# Shaping a nanobody against ribonuclease P protein

The starting design is a 113-residue nanobody that sits against a partly hydrophobic face of the ribonuclease P protein component from Buchnera aphidicola.

Target sequence: MIFENSNSLVKNTFSLQKKKKIINLVEFDYVFQQPKIVKNLYFTLFSRKNFLNYSRLGILVNKKNIKYAYCRNYIKRIIKEKFRIYQHQLLFLDFIIVVKKIIVFKKKKFIKNLEELWFFSYNFLLD

Starting nanobody: EVQLVESGGGVVQPGGSLRLSCVASRITSSVPIMAWYRQTPGNQRDWLATIIDEELRFYADSVKGRFTVSRDNAKNTVYLQMNSLRPEDTALYYCRDFIGDYWGQGTLVTVSS

Computed backbone of the complex, before any changes:
């Protein structure tokens, strides 16, 4: 199983740092030890506050849930793009996103569900 | 509503092995994200392992190489194979369904001579 890891630098651009594709096993241990869990139609999100000046992301798209590699790659791209756009608002959270089985993919609905997760994450951090 | 029942705990000597089972009932389909934790008196629960579907398995450093999580979806059962057991593994062991946020009642493992 390959996880994509993104390491974002804080700049006035919304560029995603390329080349980080593997989540450190320590980061998985950290999140799973004490996760906050949010679920919706398309996703299960595990999150935990970190003490870094950036957020970290792991994306889990199992072939059992999303059969075709081109679909999995497309889904990962959408998630990474939205993470890049919102990363400065995510207030230093570690995330593991598990993509659920999708019978009929509708891009607008998928993006809406993803943005709802970020909104809930932002409110979680304010506590 | 999911009900989780752990079993397989007991008394074993250091270096020994046990296999814990967690049977999930009152479900219409398999529970996709399951985890094992353990707890000693006066301490918080410690995460040990997570299994997502059949393919993704994650382990805490303290048990990596000694413990293996697996599942049998036909029986709605998740297993924790514990090898090379040590006295510090003595604890009450719980399984957890992350989707429903359900916990079992636990099964006791005692490692002593």
């Amino acid at each position: 199983m390959i996880f994509e890891n993104s390491n974002s630098l804080v700049k006035n651009t919304f560029s995603l740092q390329k080349k980080k594709k593997i989540i450190n096993l320590v980061e998985f241990d950290y999140v799973f030890q004490q996760p906050k869990i949010v679920k919706n139609l398309y996703f299960t999100l595990f999150s935990r506050k970190n003490f870094l000046n950036y957020s970290r992301l792991g994306i889990l798209v199992n072939k059992k849930n999303i059969k075709y590699a081109y679909c999995r790659n497309y889904i990962k791209r959408i998630i990474k793009e939205k993470f890049r756009i919102y990363q400065h608002q995510l207030l230093f959270l570690d995330f593991i996103i598990v993509v659920k089985k999708i019978i009929v993919f509708k891009k607008k609905k998928f993006i809406k569900n993803l943005e709802e997760l970020w909104f809930f994450s932002y409110n979680f951090l304010l506590d | 509503e999911v009900q989780l029942v752990e079993s397989g705990g007991g008394v074993v000597q250091p270096g020994g092995s046990l296999r814990l089972s967690c049977v999930a009932s009152r479900i219409t389909s398999s529970v996709p994200i399951m985890a094992w934790y353990r707890q000693t008196p006066g301490n918080q629960r410690d995460w040990l392992a997570t299994i997502i579907d059949e393919e993704l398995r994650f382990y805490a450093d303290s048990v990596k190489g000694r413990f293996t999580v697996s599942r049998d979806n036909a029986k709605n059962t998740v297993y924790l194979q514990m090898n090379s057991l040590r006295p510090e593994d003595t604890a009450l062991y719980y399984c957890r369904d992350f989707i429903g946020d359900y916990w079992g009642q636990g099964t006791l493992v005692t490692v002593s001579s």

All structures and binding effects here come from computation, not experiment. Residues are numbered sequentially along each chain, without an antibody numbering scheme.

The nanobody's I33 in CDR1, T50, I52, L56 and F58 in CDR2, and F98 and I99 in CDR3 lie across a target surface that includes F28, F32, F46, L60 and V98. From the framework, Y37, R45 and W47 meet the target helix around F32 and Q33.

Each variant changes the nanobody and is compared with the current lead, the best design up to that point. Changes carry forward only when a variant takes the lead.

## F98->Y

Q: F98 in CDR3 rests against target F32, P35, I37 and F46. What does adding a hydroxyl do?

A: The modelled interface improves, and this variant becomes the current lead. Tyrosine keeps those contacts and hydrogen-bonds to the backbone of target F32, probably adding a polar anchor without sacrificing the ring's fit.

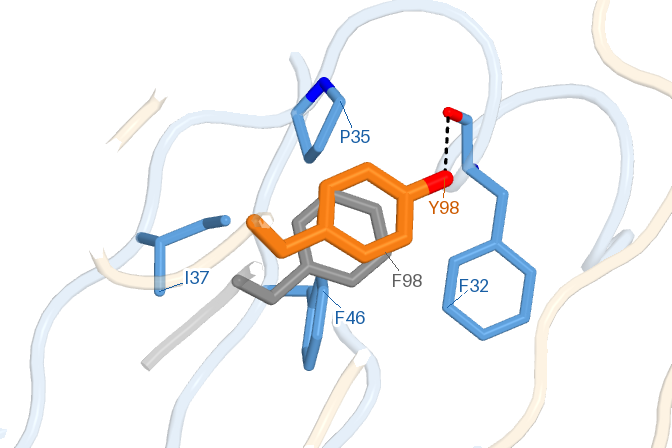
F98->Y beside target F32, P35, I37 and F46, with the old side chain gray, the new one orange and target residues blue. Each close-up shows one of several predicted models, with close polar atoms joined by dashes; a bond that most other predictions lack is treated as absent in the text.

## I33->W

Q: I33 in CDR1 touches target T44 and F46. How does tryptophan fare here?

A: The predicted effect is strongly negative. No reliable pose emerges, perhaps because the broad indole does not fit where isoleucine does.

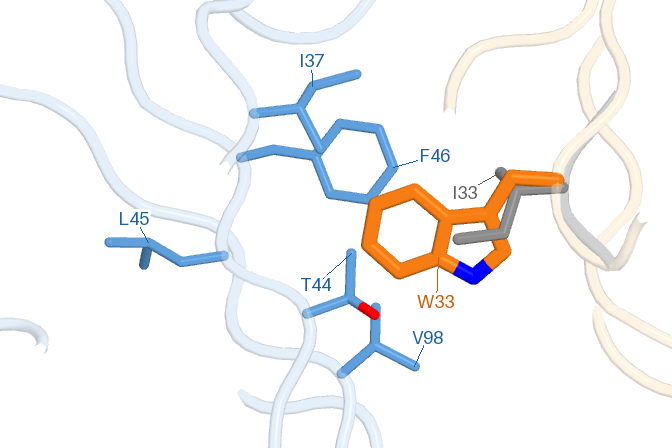
I33->W laid onto the earlier design's pose, near target I37, T44, F46 and V98.

## R96->L

Q: R96, at the base of CDR3, only grazes target P35. What if it becomes leucine?

A: The variant scores below the current lead. Leucine finds no stable target contact, and although other contacts form, the nanobody's R45 and W47 lose backbone hydrogen bonds to target Q33. Arginine may help position its surroundings.

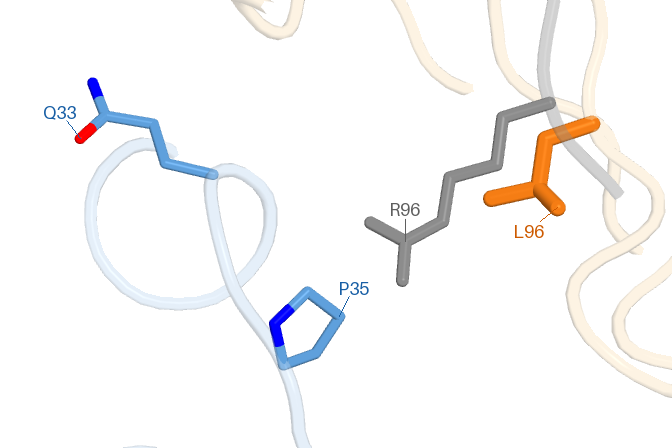
R96->L near target Q33 and P35.

## Y98->N

Q: Y98 bonds to the target's F32 backbone and nestles among F32, P35, I37 and F46. What happens with asparagine?

A: There is a large predicted loss, and the binding position becomes uncertain. An amide can hydrogen-bond, but probably lacks the ring's reach and packing surface.

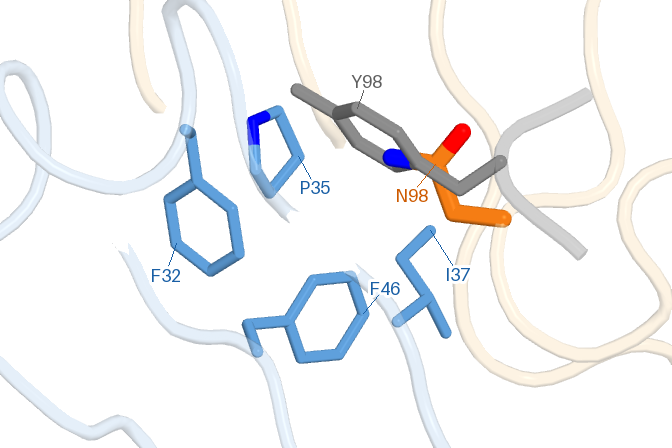
Y98->N with target F32, P35, I37 and F46.

## R96->A

Q: What follows when R96, lightly touching target P35, is trimmed to alanine?

A: Predicted affinity is much lower, with no dependable pose. That slight contact does not explain the result, so a role in supporting CDR3 is plausible.

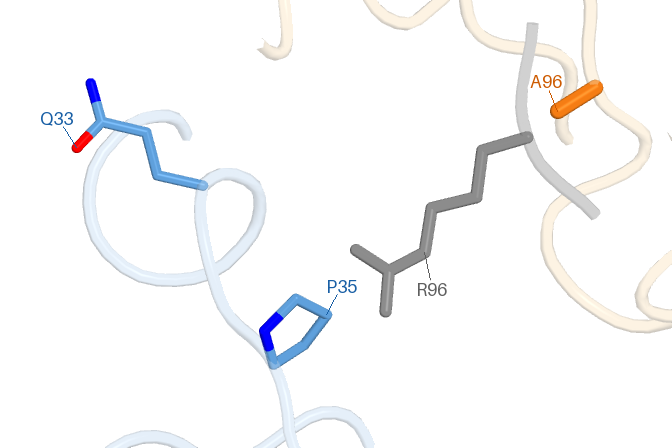
R96->A near target Q33 and P35.

## Y98->D

Q: How does aspartate compare with Y98, which covers target F32, P35, I37 and F46?

A: The modelled interface deteriorates sharply, leaving the placement unresolved. A short carboxylate would probably give up water here without finding a compensating charge.

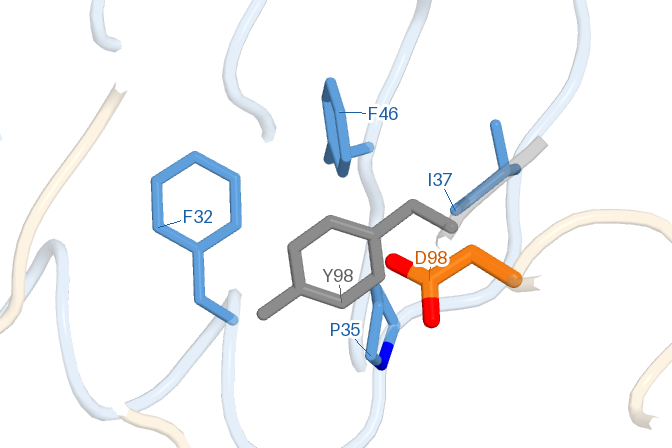
Y98->D beside target F32, P35, I37 and F46.

## I33->V

Q: I33 leans on target T44 and F46. What does valine, one carbon smaller, do?

A: The predicted effect is negative, and the pose is uncertain. With tryptophan also losing, this position seems to favor isoleucine's particular size.

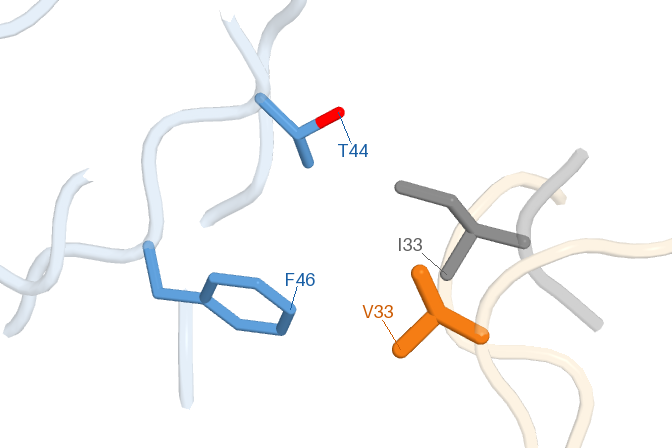
I33->V next to target T44 and F46.

## D53->N/F58->S/Y98->E

Q: In CDR2, D53 hydrogen-bonds to target N65, while F58 meets F28, F32 and L60. Y98 also lies against target F32. What if they become asparagine, serine and glutamate, respectively?

A: This variant scores far below the current lead and has no clear pose. Removing both rings from around target F32 is a plausible cause, though the changes cannot be separated.

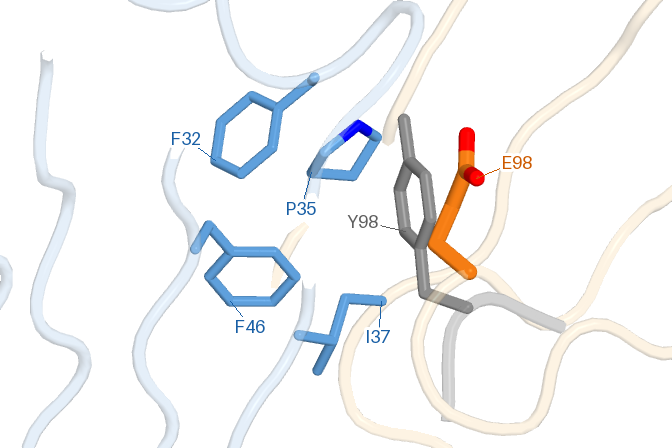
The Y98->E change among target F32, P35, I37 and F46.

## Y98->K

Q: What does lysine do in place of Y98, against target F32, P35, I37 and F46?

A: A large predicted loss follows, without a trustworthy placement. Lysine has length, but its flexible, charged side chain is probably a poor match for this nonpolar patch.

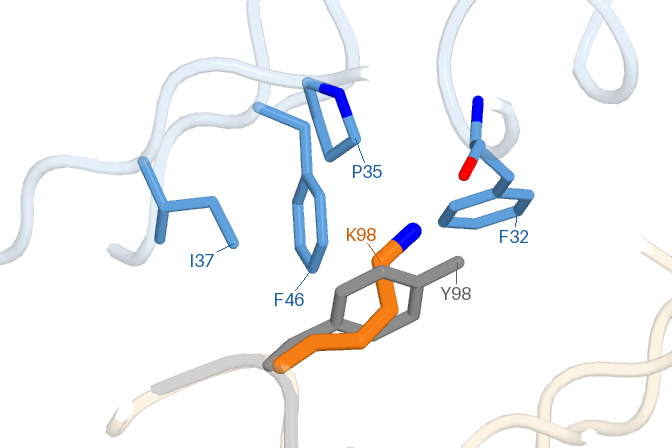
Y98->K laid onto the earlier design's pose, with target F32, P35, I37 and F46.

## D53->S/L56->N/I99->M

Q: D53 bonds to target N65, L56 in CDR2 touches N62, and I99 in CDR3 lies along K39. How do serine, asparagine and methionine fare in their places?

A: Predicted affinity is far lower. The pose is unresolved, so the contacts cannot show which change is responsible.

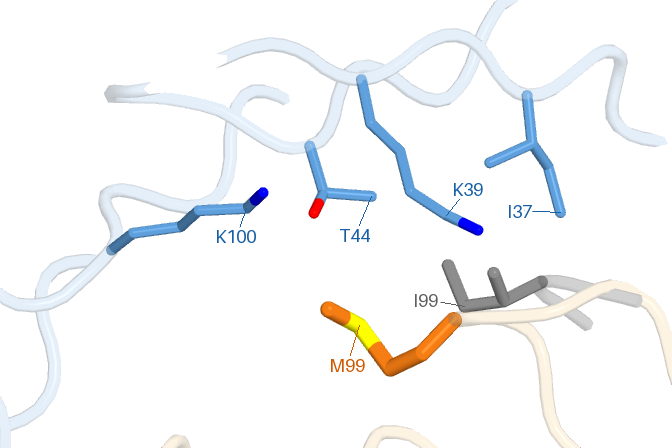
The I99->M change near target I37, K39, T44 and K100.

## Y98->L

Q: Y98 offers both a bond to the target's F32 backbone and packing on F32, P35, I37 and F46. What about leucine?

A: The variant scores below the current lead, again without a firm pose. The loss is milder than with asparagine, aspartate or lysine, suggesting that nonpolar bulk helps but does not replace tyrosine's ring and hydroxyl.

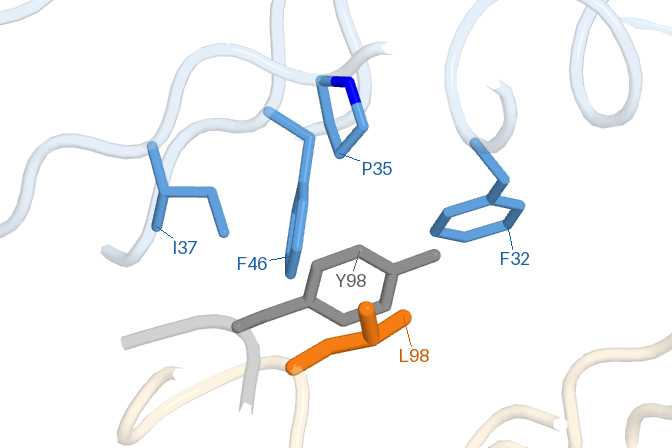
Y98->L with target F32, P35, I37 and F46.

## D53->N

Q: D53 hydrogen-bonds to target N65. What does its neutral counterpart do alone?

A: The modelled interface deteriorates, and the placement is doubtful. Since asparagine is similar in shape, the negative charge may matter beside this lysine-rich target loop.

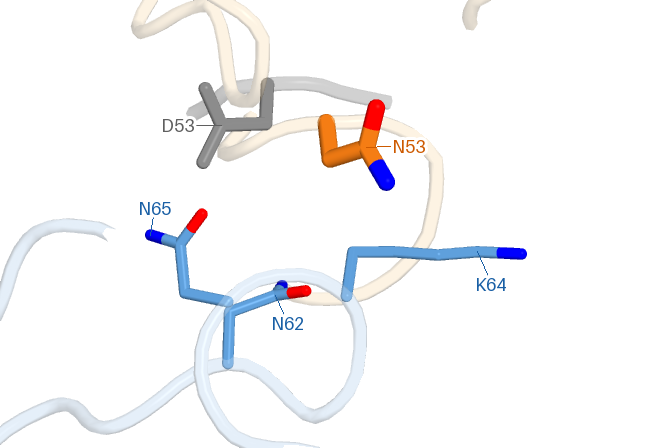
D53->N near target N62, K64 and N65.

## T50->M

Q: T50 in CDR2 sits against target F32. What happens with the longer methionine?

A: The predicted effect is strongly negative, and no convincing pose is found. The space beside target F32 may be too tight for it.

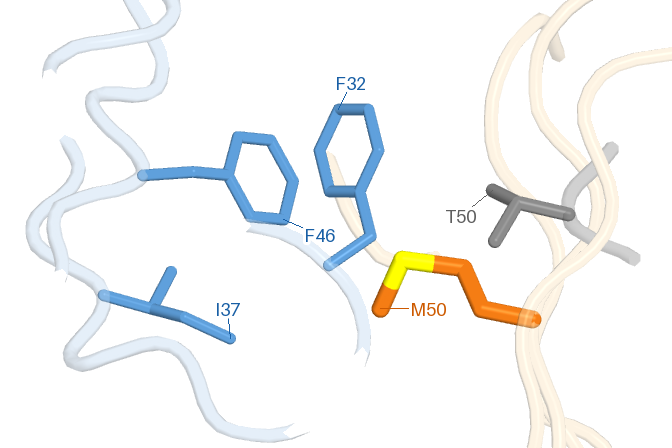
T50->M beside target F32, I37 and F46.

## V31->T/E55->D/L56->N

Q: V31 in CDR1 has no stable target contact. In CDR2, E55 brushes target N62 and L56 rests on it. What do threonine, aspartate and asparagine bring?

A: They give a predicted gain, and all three pass into the new lead. T31 and D55 make no lasting target contact, and N56 skims target L60 and N62. The nanobody's D53 now packs against target N62, while E54 loses its salt bridge to target K64. CDR2 may settle more favorably, but no single change can be credited.

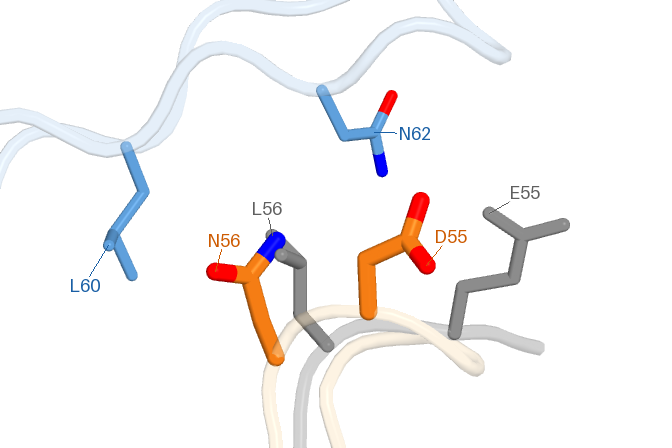
L56->N and E55->D near target L60 and N62.

## D53->S/N56->F/Y98->D

Q: D53 now bonds to and packs against target N62, N56 grazes L60 and N62, and Y98 covers the patch around F32. What if they become serine, phenylalanine and aspartate?

A: The variant scores far below the current lead, with no settled pose. Y98->D alone brought a large predicted loss earlier and could account for this one; the other changes remain unjudged.

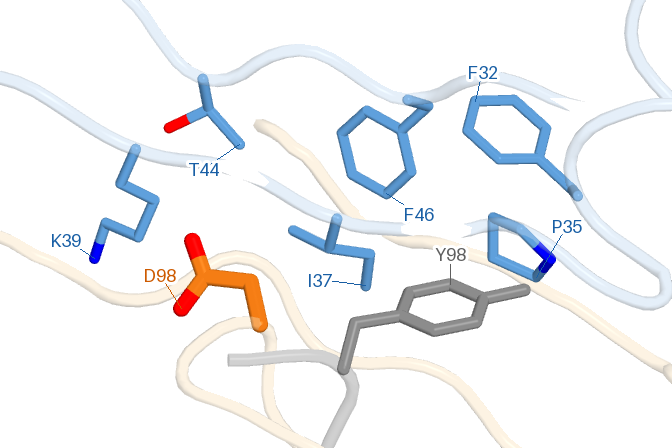
The Y98->D change with target F32, P35, I37, K39, T44 and F46.

## T50->I

Q: T50 contacts target F32. How does isoleucine, similarly branched but larger and nonpolar, compare?

A: Predicted affinity is lower. I50 reaches target F46 as well as F32, but the nanobody's F58 loses touch with target F28. Extra bulk here may pull a neighbor out of position.

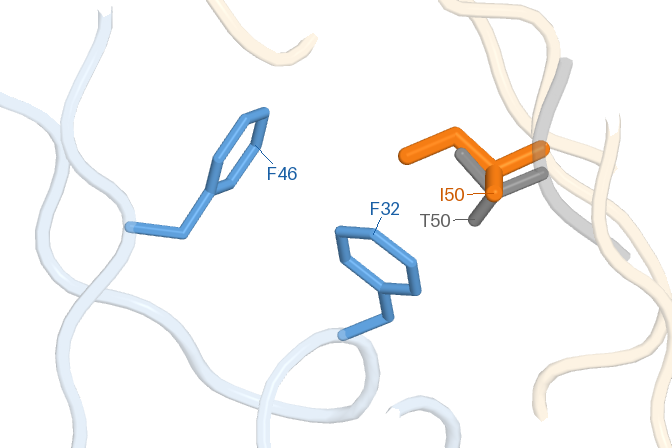
T50->I against target F32 and F46.

## F58->N

Q: F58 spans target F28, F32 and L60. What does asparagine do there?

A: The result is a predicted loss. Of those partners, N58 keeps only F32. The nanobody's Y37 gains packing on target Q33 and E54 regains its salt bridge to target K64, but these apparently cannot make up for the ring.

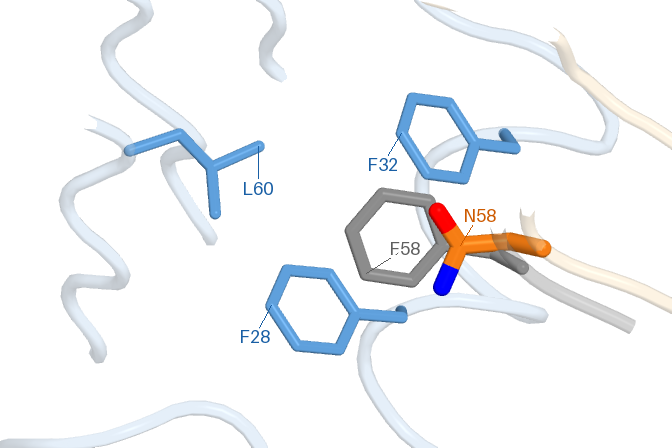
F58->N with target F28, F32 and L60.

## T50->M with T31, D55 and N56 present

Q: T50 still lies against target F32. How does methionine fare in the current lead?

A: The modelled interface deteriorates greatly. M50 touches target F32 and F46, and the pose shifts. As with isoleucine, a larger side chain seems to reach further at the expense of the overall fit.

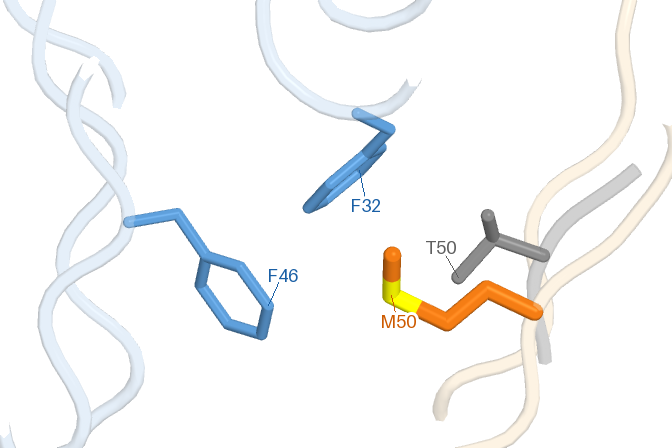
T50->M against target F32 and F46.

## I52->V

Q: I52 in CDR2 rests on target L60 and V98. What does shortening it to valine do?

A: The predicted effect is positive, and this variant takes the lead. Valine keeps the same partners, so the contacts do not explain the gain; a slightly easier fit is possible.

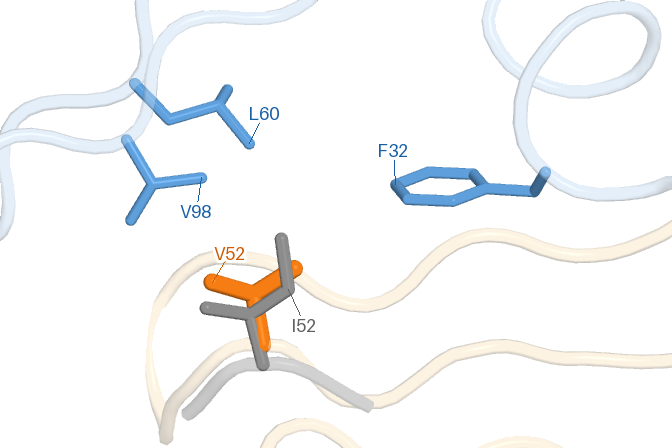
I52->V near target F32, L60 and V98.

## What this target wants

The best design carries V31->T/I52->V/E55->D/L56->N/F98->Y. It scores far above the start, and its predicted interface is moderately confident.

Final nanobody: EVQLVESGGGVVQPGGSLRLSCVASRITSSTPIMAWYRQTPGNQRDWLATIVDEDNRFYADSVKGRFTVSRDNAKNTVYLQMNSLRPEDTALYYCRDYIGDYWGQGTLVTVSS

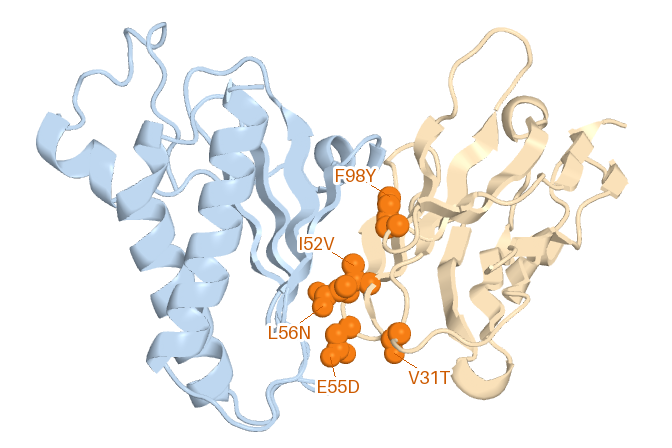
The final complex, with the target pale blue, the nanobody pale orange and side chains that differ from the start as orange spheres.

The predictions favor aromatic rings around target F32. On the nanobody, Y98 combines packing with a hydrogen bond to the target backbone, and F58 links target F28, F32 and L60. Framework Y37 and W47 and CDR3's I99 also contribute contacts, though none is varied alone.

Nearby nanobody positions appear sensitive to size: isoleucine at 33 against target F46, threonine at 50 against F32, and valine at 52 against L60 and V98. At the edge, the predictions favor keeping D53 by target N62 and retaining R96 despite its scant contact. T31, D55 and N56 are supported only as a group.

The computed results argue against charged or nonaromatic residues at nanobody position 98, removing the ring at 58, and adding bulk at 33 or 50, even when that bulk reaches another target residue.